User: The target is a bacterial DUF86 domain-containing protein.

Target sequence: MSPRPWYVRIDDILDAMTNIRTFIDGLTEDTFVSDKKSIRAVAYEIAVIGEAVRHLPAEVKERYTTVPWPRLQAMRNVVIHEYFRIDVDLLWHTVVENLLPLEETLRAIRDAEDG

Starting antibody Fv, numbered sequentially along each chain: VH: QVQLVESGGGVVQPGRSLRLSCAASGFTLSSYTMHWVRQAPGKGLEWVAIILSRRGNKYYADSVKGRFTISRDNSKNTLHLQMNSLRAEDTAIYYCARYGIIFDSSGKLIREMVWGQGTTVTVSS VL: QSVLTQPPSVSEAPRQRVTISCSGSSSDTVTYSVNWYQQFPGKAPKLLIYYGGNRPSGVSDRFSGSKSGTSASLAISGLQSEDEAYYYCAAFDFHLGGYVFGGGTKLTVL

Here is the predicted structure of the unmutated complex.
């Protein structure tokens, strides 16, 4: 089986962001921080994003400097502490302020690679 | 109708303490992340303190850390800023603000901020 | 800590277009999620632009936001005398668990 092309990792990130958007749809900060199912689902997707960024070649990350790759990769460690201890308030703010607004930039990378 | 009304400002001497209050109406204060933001005369906006919703994690600007304490009284639906060891550079208008996120009908995130009108603190001898 | 840098002032003639920049560091930038506030003297700030380019309901389409690399910009077209105000960029920094404001830009309409 041939190696996966790097842009599949961009698709993995975009899919994870779509899942997060679905999981938090209609929630507020207050309802999110008491919704254990949504909290765990979002935290899992953030770990997926971090793993996808870790597998991106360095030259890809250097090419697309409009994306804060180190912050995306670090996001899991900031909000998910050892042994599944999640800072749920920080998780919400990180998702809505720093993660989801990045989707358009990532789609532009994917679109440029297709074309 | 959502409103925030700050009070407790005044003129105080350096080294003294002052307690600001922000009365919230039209919403449950503990359900939202709340802020204190200040503006010194002729200067820009500075985030002073933030208290996150429900669990109430608190964060402070370096300039006030150890001297100021943000808190809320859920029974009175009131946010507070306890300001100790006041300095001349703490002279400012202090605003309280409510952070919010709303999803529109298409699932797009809309950021919402509600501000009070501010209360003035003057620290001088 | 993260720093958002704005020019201290800009000026332009009525009916023209002006841009106000907001710059962060390249390695730790939060400019992709920048919000813009308008503040008239003696009044509380008002949210103009959120997440770099979105307008809240009731904000004129003469105001627009954009982002590129480590920089964000607020553009105001069709300048009017009532646009004279201070303009601030701000962003949430999850490493700090808090918000960062730029230093503010005074707009003068000539």
């Amino acid at each position: 089986m041939s190696p996966r092309p790097w842009y599949v990792r961009i698709d993995d990130i975009l899919d994870a962001m779509t899942n997060i958007r679905t999981f938090i749809d209609g929630l507020t900060e207050d309802t999110f921080v008491s919704d254990k199912k949504s909290i765990r689902a979002v935290a899992y997707e953030i770990a997926v994003i971090g793993e996808a960024v870790r597998h991106l070649p360095a030259e890809v990350k250097e090419r697309y400097t409009t994306v804060p790759w180190p912050r995306l990769q670090a996001m899991r460690n900031v909000v998910i502490h050892e042994y599944f201890r999640i800072d749920v308030d920080l998780l919400w703010h990180t998702v809505v302020e720093n993660l989801l607004p990045l989707e358009e930039t990532l789609r532009a990378i994917r679109d440029a690679e297709d074309g | 109708q959502v409103q925030l009304v700050e009070s407790g400002g005044g003129v105080v001497q350096p080294g003294r303490s002052l307690r600001l209050s922000c009365a919230a109406s039209g919403f449950t204060l503990s359900s939202y992340t709340m802020h204190w933001v200040r503006q010194a005369p002729g200067k820009g906006l500075e985030w002073v303190a933030i208290i996150l919703s429900r669990r109430g994690n608190k964060y402070y600007a370096d300039s006030v850390k150890g001297r100021f304490t943000i808190s809320r009284d859920n029974s009175k639906n009131t946010l507070h800023l306890q300001m100790n060891s006041l300095r001349a550079e703490d002279t400012a208008i202090y605003y309280c603000a409510r952070y919010g996120i709303i999803f529109d009908s298409s699932g797009k995130l809309i950021r919402e901020m509600v501000w009070g009108q501010g209360t003035t603190v003057t620290v001088s001898s | 800590q993260s720093v958002l840098t704005q020019p201290p002032s800009v000026s332009e003639a009525p009916r023209q277009r002006v841009t106000i920049s907001c710059s962060g560091s390249s390695s730790d930038t939060v400019t992709y999620s920048v919000n813009w506030y308008q503040q008239f003297p003696g009044k509380a700030p008002k949210l103009l632009i959120y997440y770099g380019g979105n307008r809240p309901s009731g904000v004129s389409d003469r105001f627009s936001g954009s982002k590129s690399g480590t920089s964000a910009s607020l553009a105001i077209s069709g300048l009017q005398s009532e646009d004279e105000a201070y303009y601030y960029c701000a962003a949430f920094d999850f490493h700090l668990g808090g918000y960062v404001f730029g230093g503010g830009t005074k707009l003068t309409v000539l």

All structures and binding effects discussed here are predicted by computation rather than measured in a laboratory.

What does VL Phe94→Tyr do?

Advisor: Predicted affinity is much lower. In the starting design, this CDR-L3 ring rests against the target's Arg71, Met75, Val78, Thr94 and Asn98. The mutant has no reliable modelled pose, so the reason is an inference: this partly hydrophobic patch may have no room or partner for a hydroxyl. The starting design remains the reference.

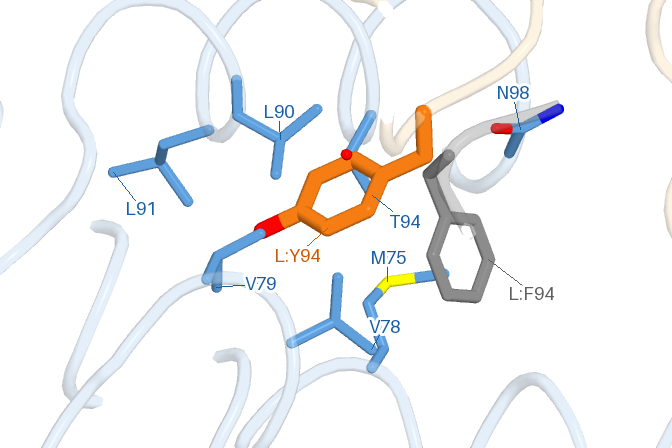
VL Phe94→Tyr laid onto the reference pose near target Met75, Val78 and Thr94, with the old side chain gray, the new one orange and the target blue. Throughout, dashed lines are the polar contacts of just the one model drawn; the discussion ignores those that don't recur across predictions.

User: What about VH Asn57→Ser with VL Tyr32→Met?

Advisor: The pair is expected to help and becomes the reference. In CDR-H2, Asn57 only grazes the target, whereas the shorter serine hydrogen-bonds to target Asp89. In CDR-L1, methionine keeps tyrosine's contacts with target Pro68 and Asn98 and trades Leu102 for Arg71. Either mutation could be responsible, and the gain comes despite VL Ser33 losing its hydrogen bonds.

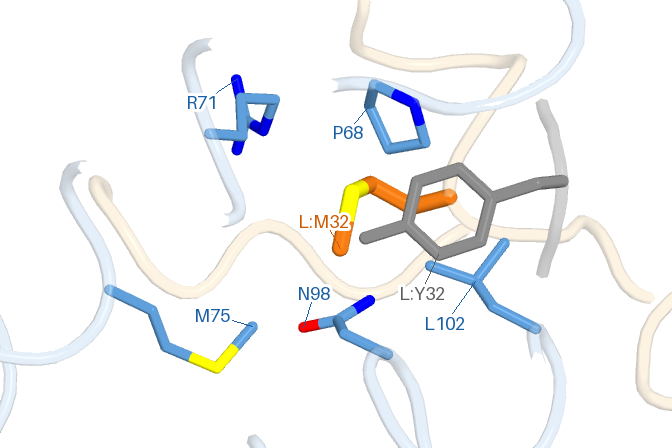
VL Tyr32→Met near target Pro68, Arg71, Asn98 and Leu102, with the old binder laid onto the new pose.

User: And VH Ser53→Ala, Tyr59→Leu and Leu109→Val?

Advisor: This is expected to be a far weaker binder, with no dependable pose, so the reference stays. Ser53 hydrogen-bonds to target Glu29, Tyr59 brushes target Asp87, and Leu109 lies against target Val96 and Leu100. Losing serine's hydroxyl or leucine's reach could each be costly.

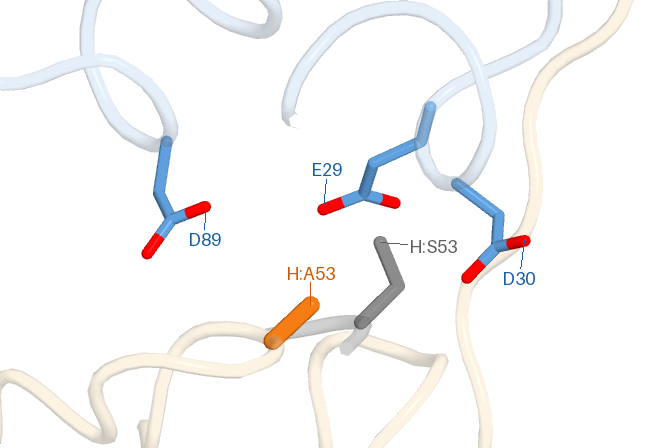
VH Ser53→Ala beside target Glu29, Asp30 and Asp89.

User: How does VH Arg111→Lys fare?

Advisor: It is predicted to be beneficial and is carried forward. Both residues form a salt bridge from CDR-H3 to target Glu97, though only arginine also packs against it. VH Phe103 regains contact with target Trp92, while VL Met32 leaves target Pro68. The slimmer lysine may let the loop settle better, but the contacts give no clear explanation.

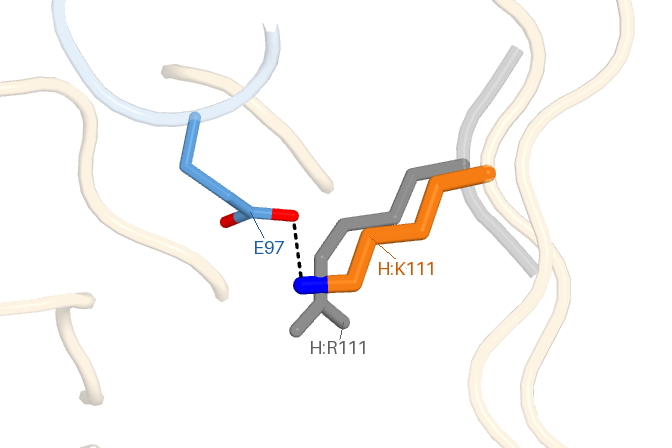
VH Arg111→Lys beside target Glu97.

User: What happens with VL Tyr51→Phe and Phe92→Leu?

Advisor: Predicted affinity is lower, and neither is kept. Without its hydroxyl, position 51 in CDR-L2 still packs but no longer hydrogen-bonds to target Glu97 or the Val96 backbone. Leucine in CDR-L3 keeps the ring's contact with target Glu97 but misses Leu90 and His93. Both losses plausibly matter.

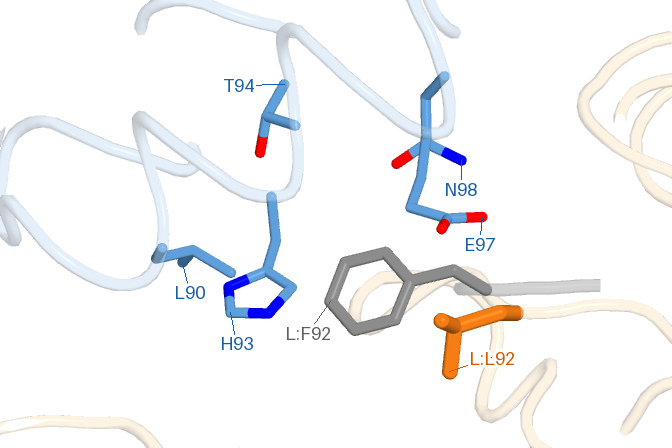
VL Phe92→Leu near target Leu90, His93 and Glu97.

User: Take VH Thr33→Asp with VL Asn35→Lys and Tyr99→His.

Advisor: These are expected to hurt badly, leaving the pose uncertain and the reference unchanged. VH Thr33 in CDR-H1 hydrogen-bonds to target Glu29 and His93, so aspartate there might be repelled by Glu29. VL Tyr99 hydrogen-bonds to target Glu97, which histidine may not reach, while VL Asn35 only skims that glutamate.

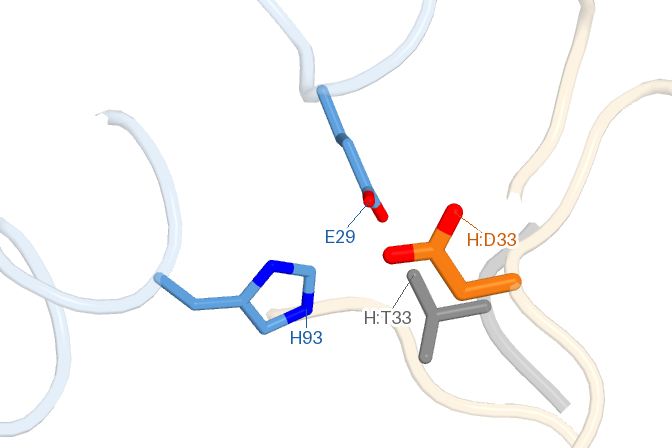
VH Thr33→Asp laid onto the reference pose near target Glu29 and His93.

User: And VH Tyr59→Phe with VL Ser33→Pro and Tyr51→Arg?

Advisor: Predicted affinity is far lower and no convincing pose emerges, so all are dropped. Phenylalanine cannot make the hydrogen bond that VH Tyr59 now has with target Asp87. Proline may distort CDR-L1 where Ser33 meets target Pro101. Arginine suits target Glu97 in charge, but may not replace the Tyr51 ring's packing against Glu97 and Pro101.

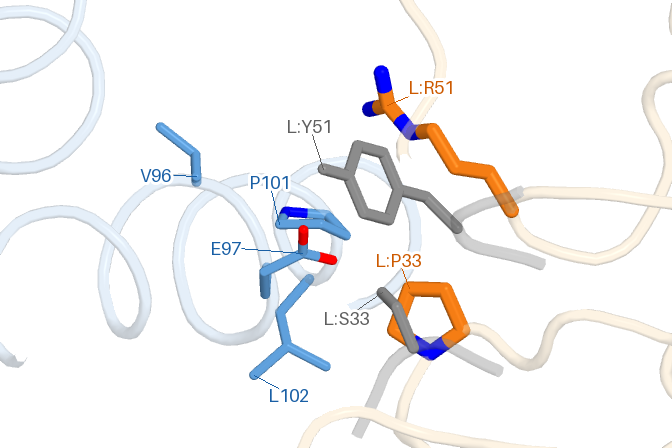
VL Tyr51→Arg and Ser33→Pro near target Val96, Glu97 and Pro101.

User: What do VH Leu52→Phe and VL Val30→Ala do?

Advisor: They give what is expected to be a stronger binder, the new reference. Phenylalanine in CDR-H2 lies against target Asp89 and His93, as leucine does, and its flat ring may cover them better. VL position 30 has no lasting target contact either way, though an indirect effect is possible.

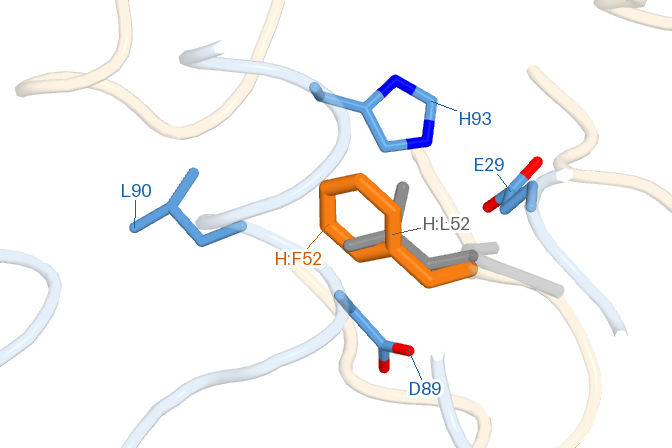
VH Leu52→Phe near target Asp89 and His93.

User: How about VH Ser57→Tyr with VL Phe94→Trp?

Advisor: The combination is predicted to be deleterious and is not kept. Tyrosine gives up serine's hydrogen bonds to target Asp89, perhaps being too bulky to sit as close. Tryptophan retains most of phenylalanine's partners but loses target Ala74, so the larger ring reaches nothing new.

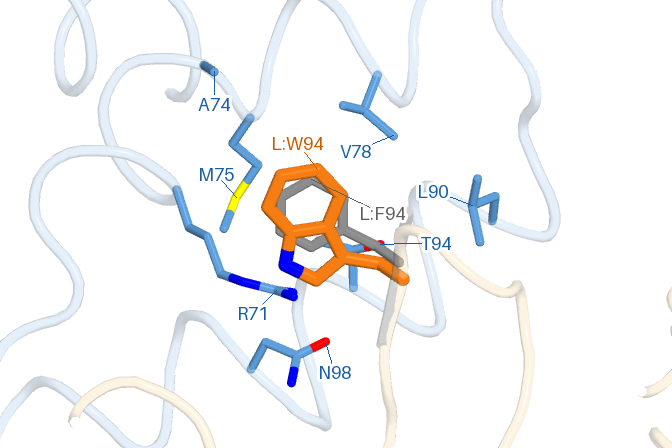
VL Phe94→Trp near target Arg71, Ala74, Met75 and Val78.

User: What about VH Phe52→Glu, Ser53→Asp and Phe103→Trp?

Advisor: Expect a much weaker binder, with no trustworthy pose; the reference stands. Phe52 contacts target Asp89 and Ser53 hydrogen-bonds to target Glu29, so both new acids would probably face like charges. Tryptophan might also crowd the spot where Phe103 meets target Ile24 and Trp92.

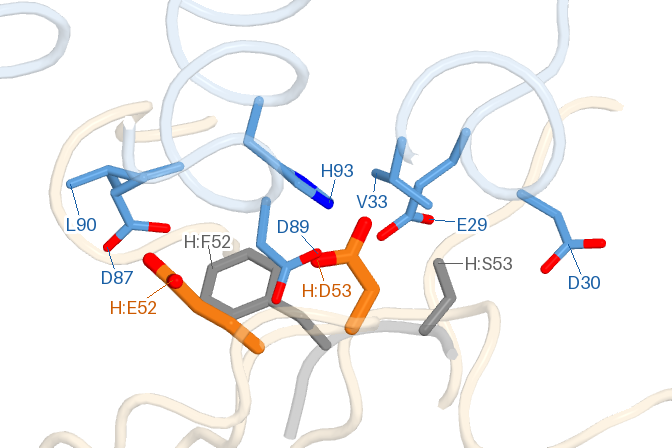
VH Ser53→Asp and Phe52→Glu laid onto the reference pose near target Glu29, Asp30 and Asp89.

User: And VL Thr29→Ala?

Advisor: It is predicted to be neutral, so the reference keeps threonine. This CDR-L1 residue only brushes target Arg71, and alanine makes no steady contact, suggesting that the side chain contributes little.

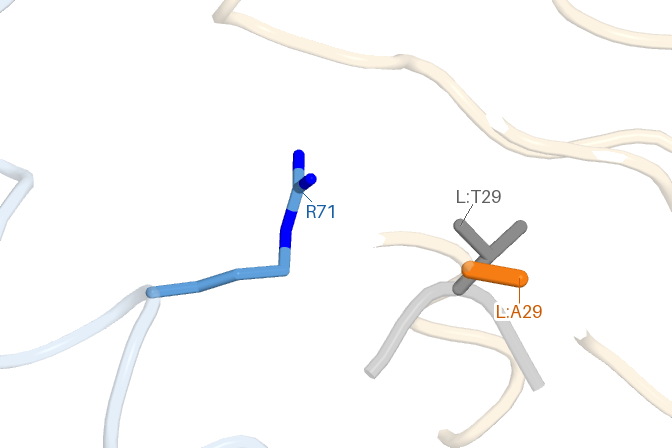
VL Thr29→Ala near target Arg71.

User: What is the effect of VL Tyr51→Asp with Phe92→Tyr?

Advisor: Predicted affinity is much lower, and both are discarded. Aspartate replaces a hydrogen bond to target Glu97 with a negative charge close to it, which is probably repulsive. Tyrosine at 92 keeps target His93 and Glu97 but, like leucine earlier, loses the hydrophobic Leu90.

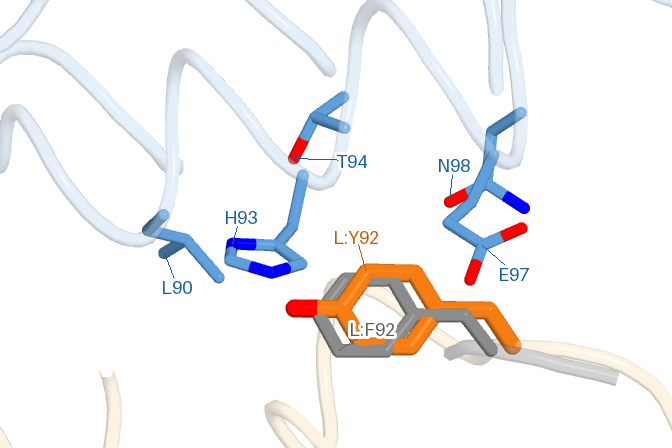
VL Phe92→Tyr near target Leu90, His93 and Glu97.

User: And VH Ser30→Asp with Lys111→Asp?

Advisor: This pair is expected to hurt greatly, so the reference holds. Neither aspartate keeps a steady target contact. Ser30 in CDR-H1 only grazes target Asp30, making the lost salt bridge between Lys111 and target Glu97 the likelier cause. VH Tyr99 also loses its hydrogen bond to that glutamate.

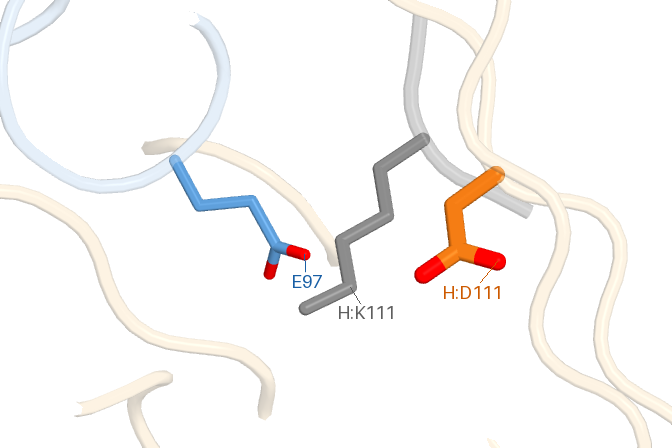
VH Lys111→Asp near target Glu97.

User: How do VH Phe52→Ile and Ser57→Lys fare with VL Phe94→Leu?

Advisor: They are predicted to be strongly deleterious, and none is kept. Isoleucine touches the same residues as Phe52. Lysine gains a salt bridge to target Asp87 but gives up serine's hydrogen bonds to Asp89. Leucine loses the ring's contacts with target Ala74, Met75 and Asn98. The added charge pairing apparently cannot make up for the lost fit.

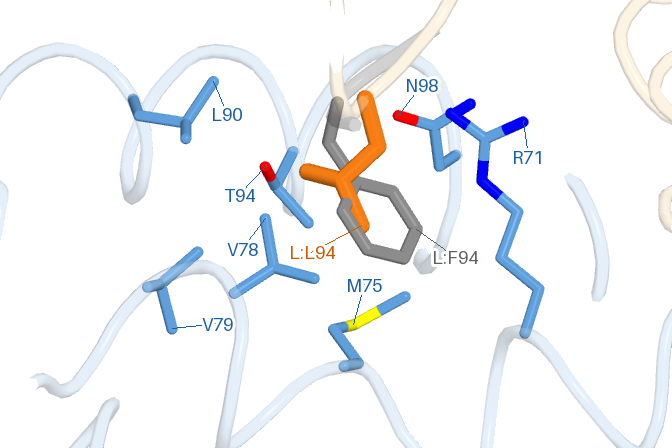
VL Phe94→Leu near target Arg71, Met75, Val78 and Asn98.

User: What about VH Tyr99→Pro and Gly100→His with VL Thr31→Gly?

Advisor: Predicted affinity is higher, and this mutant becomes the reference. In CDR-H3, proline gives up tyrosine's packing on target His93 and Glu97 and its hydrogen bond to Glu97, while position 100 has no steady contact before or after. Glycine in CDR-L1 lightly touches more of the target's Thr65 to Pro68 loop than threonine does. Elsewhere, VH Ser31, Arg55 and Ile101 gain contacts with target Asp30, Val33 and Val96, respectively. The loops may be reshaped, but direct contacts do not explain the gain or single out a mutation.

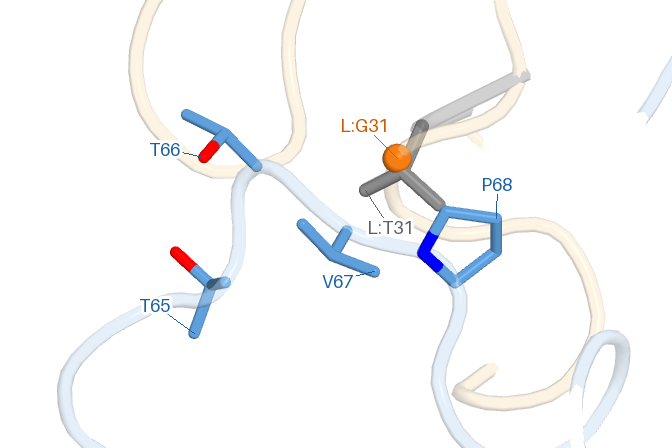
VL Thr31→Gly beside target Thr65, Thr66, Val67 and Pro68.

User: Which design is best overall, and what does this target want?

Advisor: That last mutant is best, with a confidently modelled interface and predicted affinity far higher than at the start. It carries VH Leu52→Phe, Asn57→Ser, Tyr99→Pro, Gly100→His and Arg111→Lys, plus VL Thr31→Gly, Val30→Ala and Tyr32→Met.

Final sequence: VH: QVQLVESGGGVVQPGRSLRLSCAASGFTLSSYTMHWVRQAPGKGLEWVAIIFSRRGSKYYADSVKGRFTISRDNSKNTLHLQMNSLRAEDTAIYYCARPHIIFDSSGKLIKEMVWGQGTTVTVSS VL: QSVLTQPPSVSEAPRQRVTISCSGSSSDTAGMSVNWYQQFPGKAPKLLIYYGGNRPSGVSDRFSGSKSGTSASLAISGLQSEDEAYYYCAAFDFHLGGYVFGGGTKLTVL

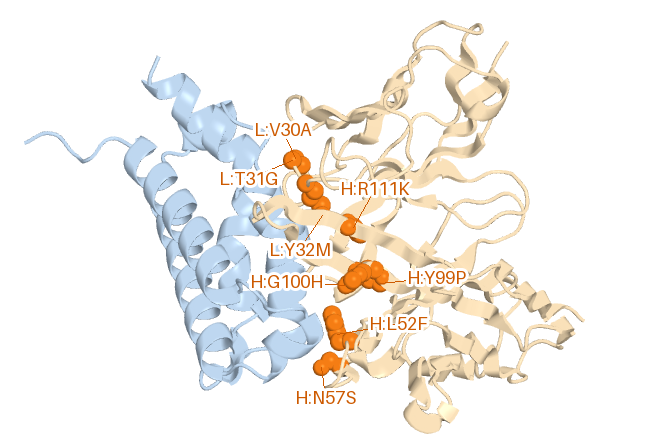
The final complex, with the target pale blue, the binder pale orange and side chains that differ from the start as orange spheres.

The predictions favor phenylalanine at VL 94, against the target's Met75 and Val78 patch, and at VL 92 and VH 52, both against target His93. They favor hydrophobic side chains at VH 101, 103 and 109, covering target Ile24, Val96 and Leu100.

Target Glu97 is best met by lysine at VH 111 and tyrosine hydroxyls at VL 51 and 99. The small hydroxyl-bearing VH Thr33 and Ser53 suit target Glu29, as VH Ser57 suits Asp89. Further salt bridges join VH Arg54 to target Asp30, and VL Asp28 and Asp93 to target Arg71.

The predictions disfavor acids facing target Glu29, Asp89 or Glu97, long or bulky residues at VH 57, and the tested replacements for either CDR-L3 phenylalanine. Most of that evidence comes from combined mutations; the clearest single warning is against adding a hydroxyl to VL Phe94.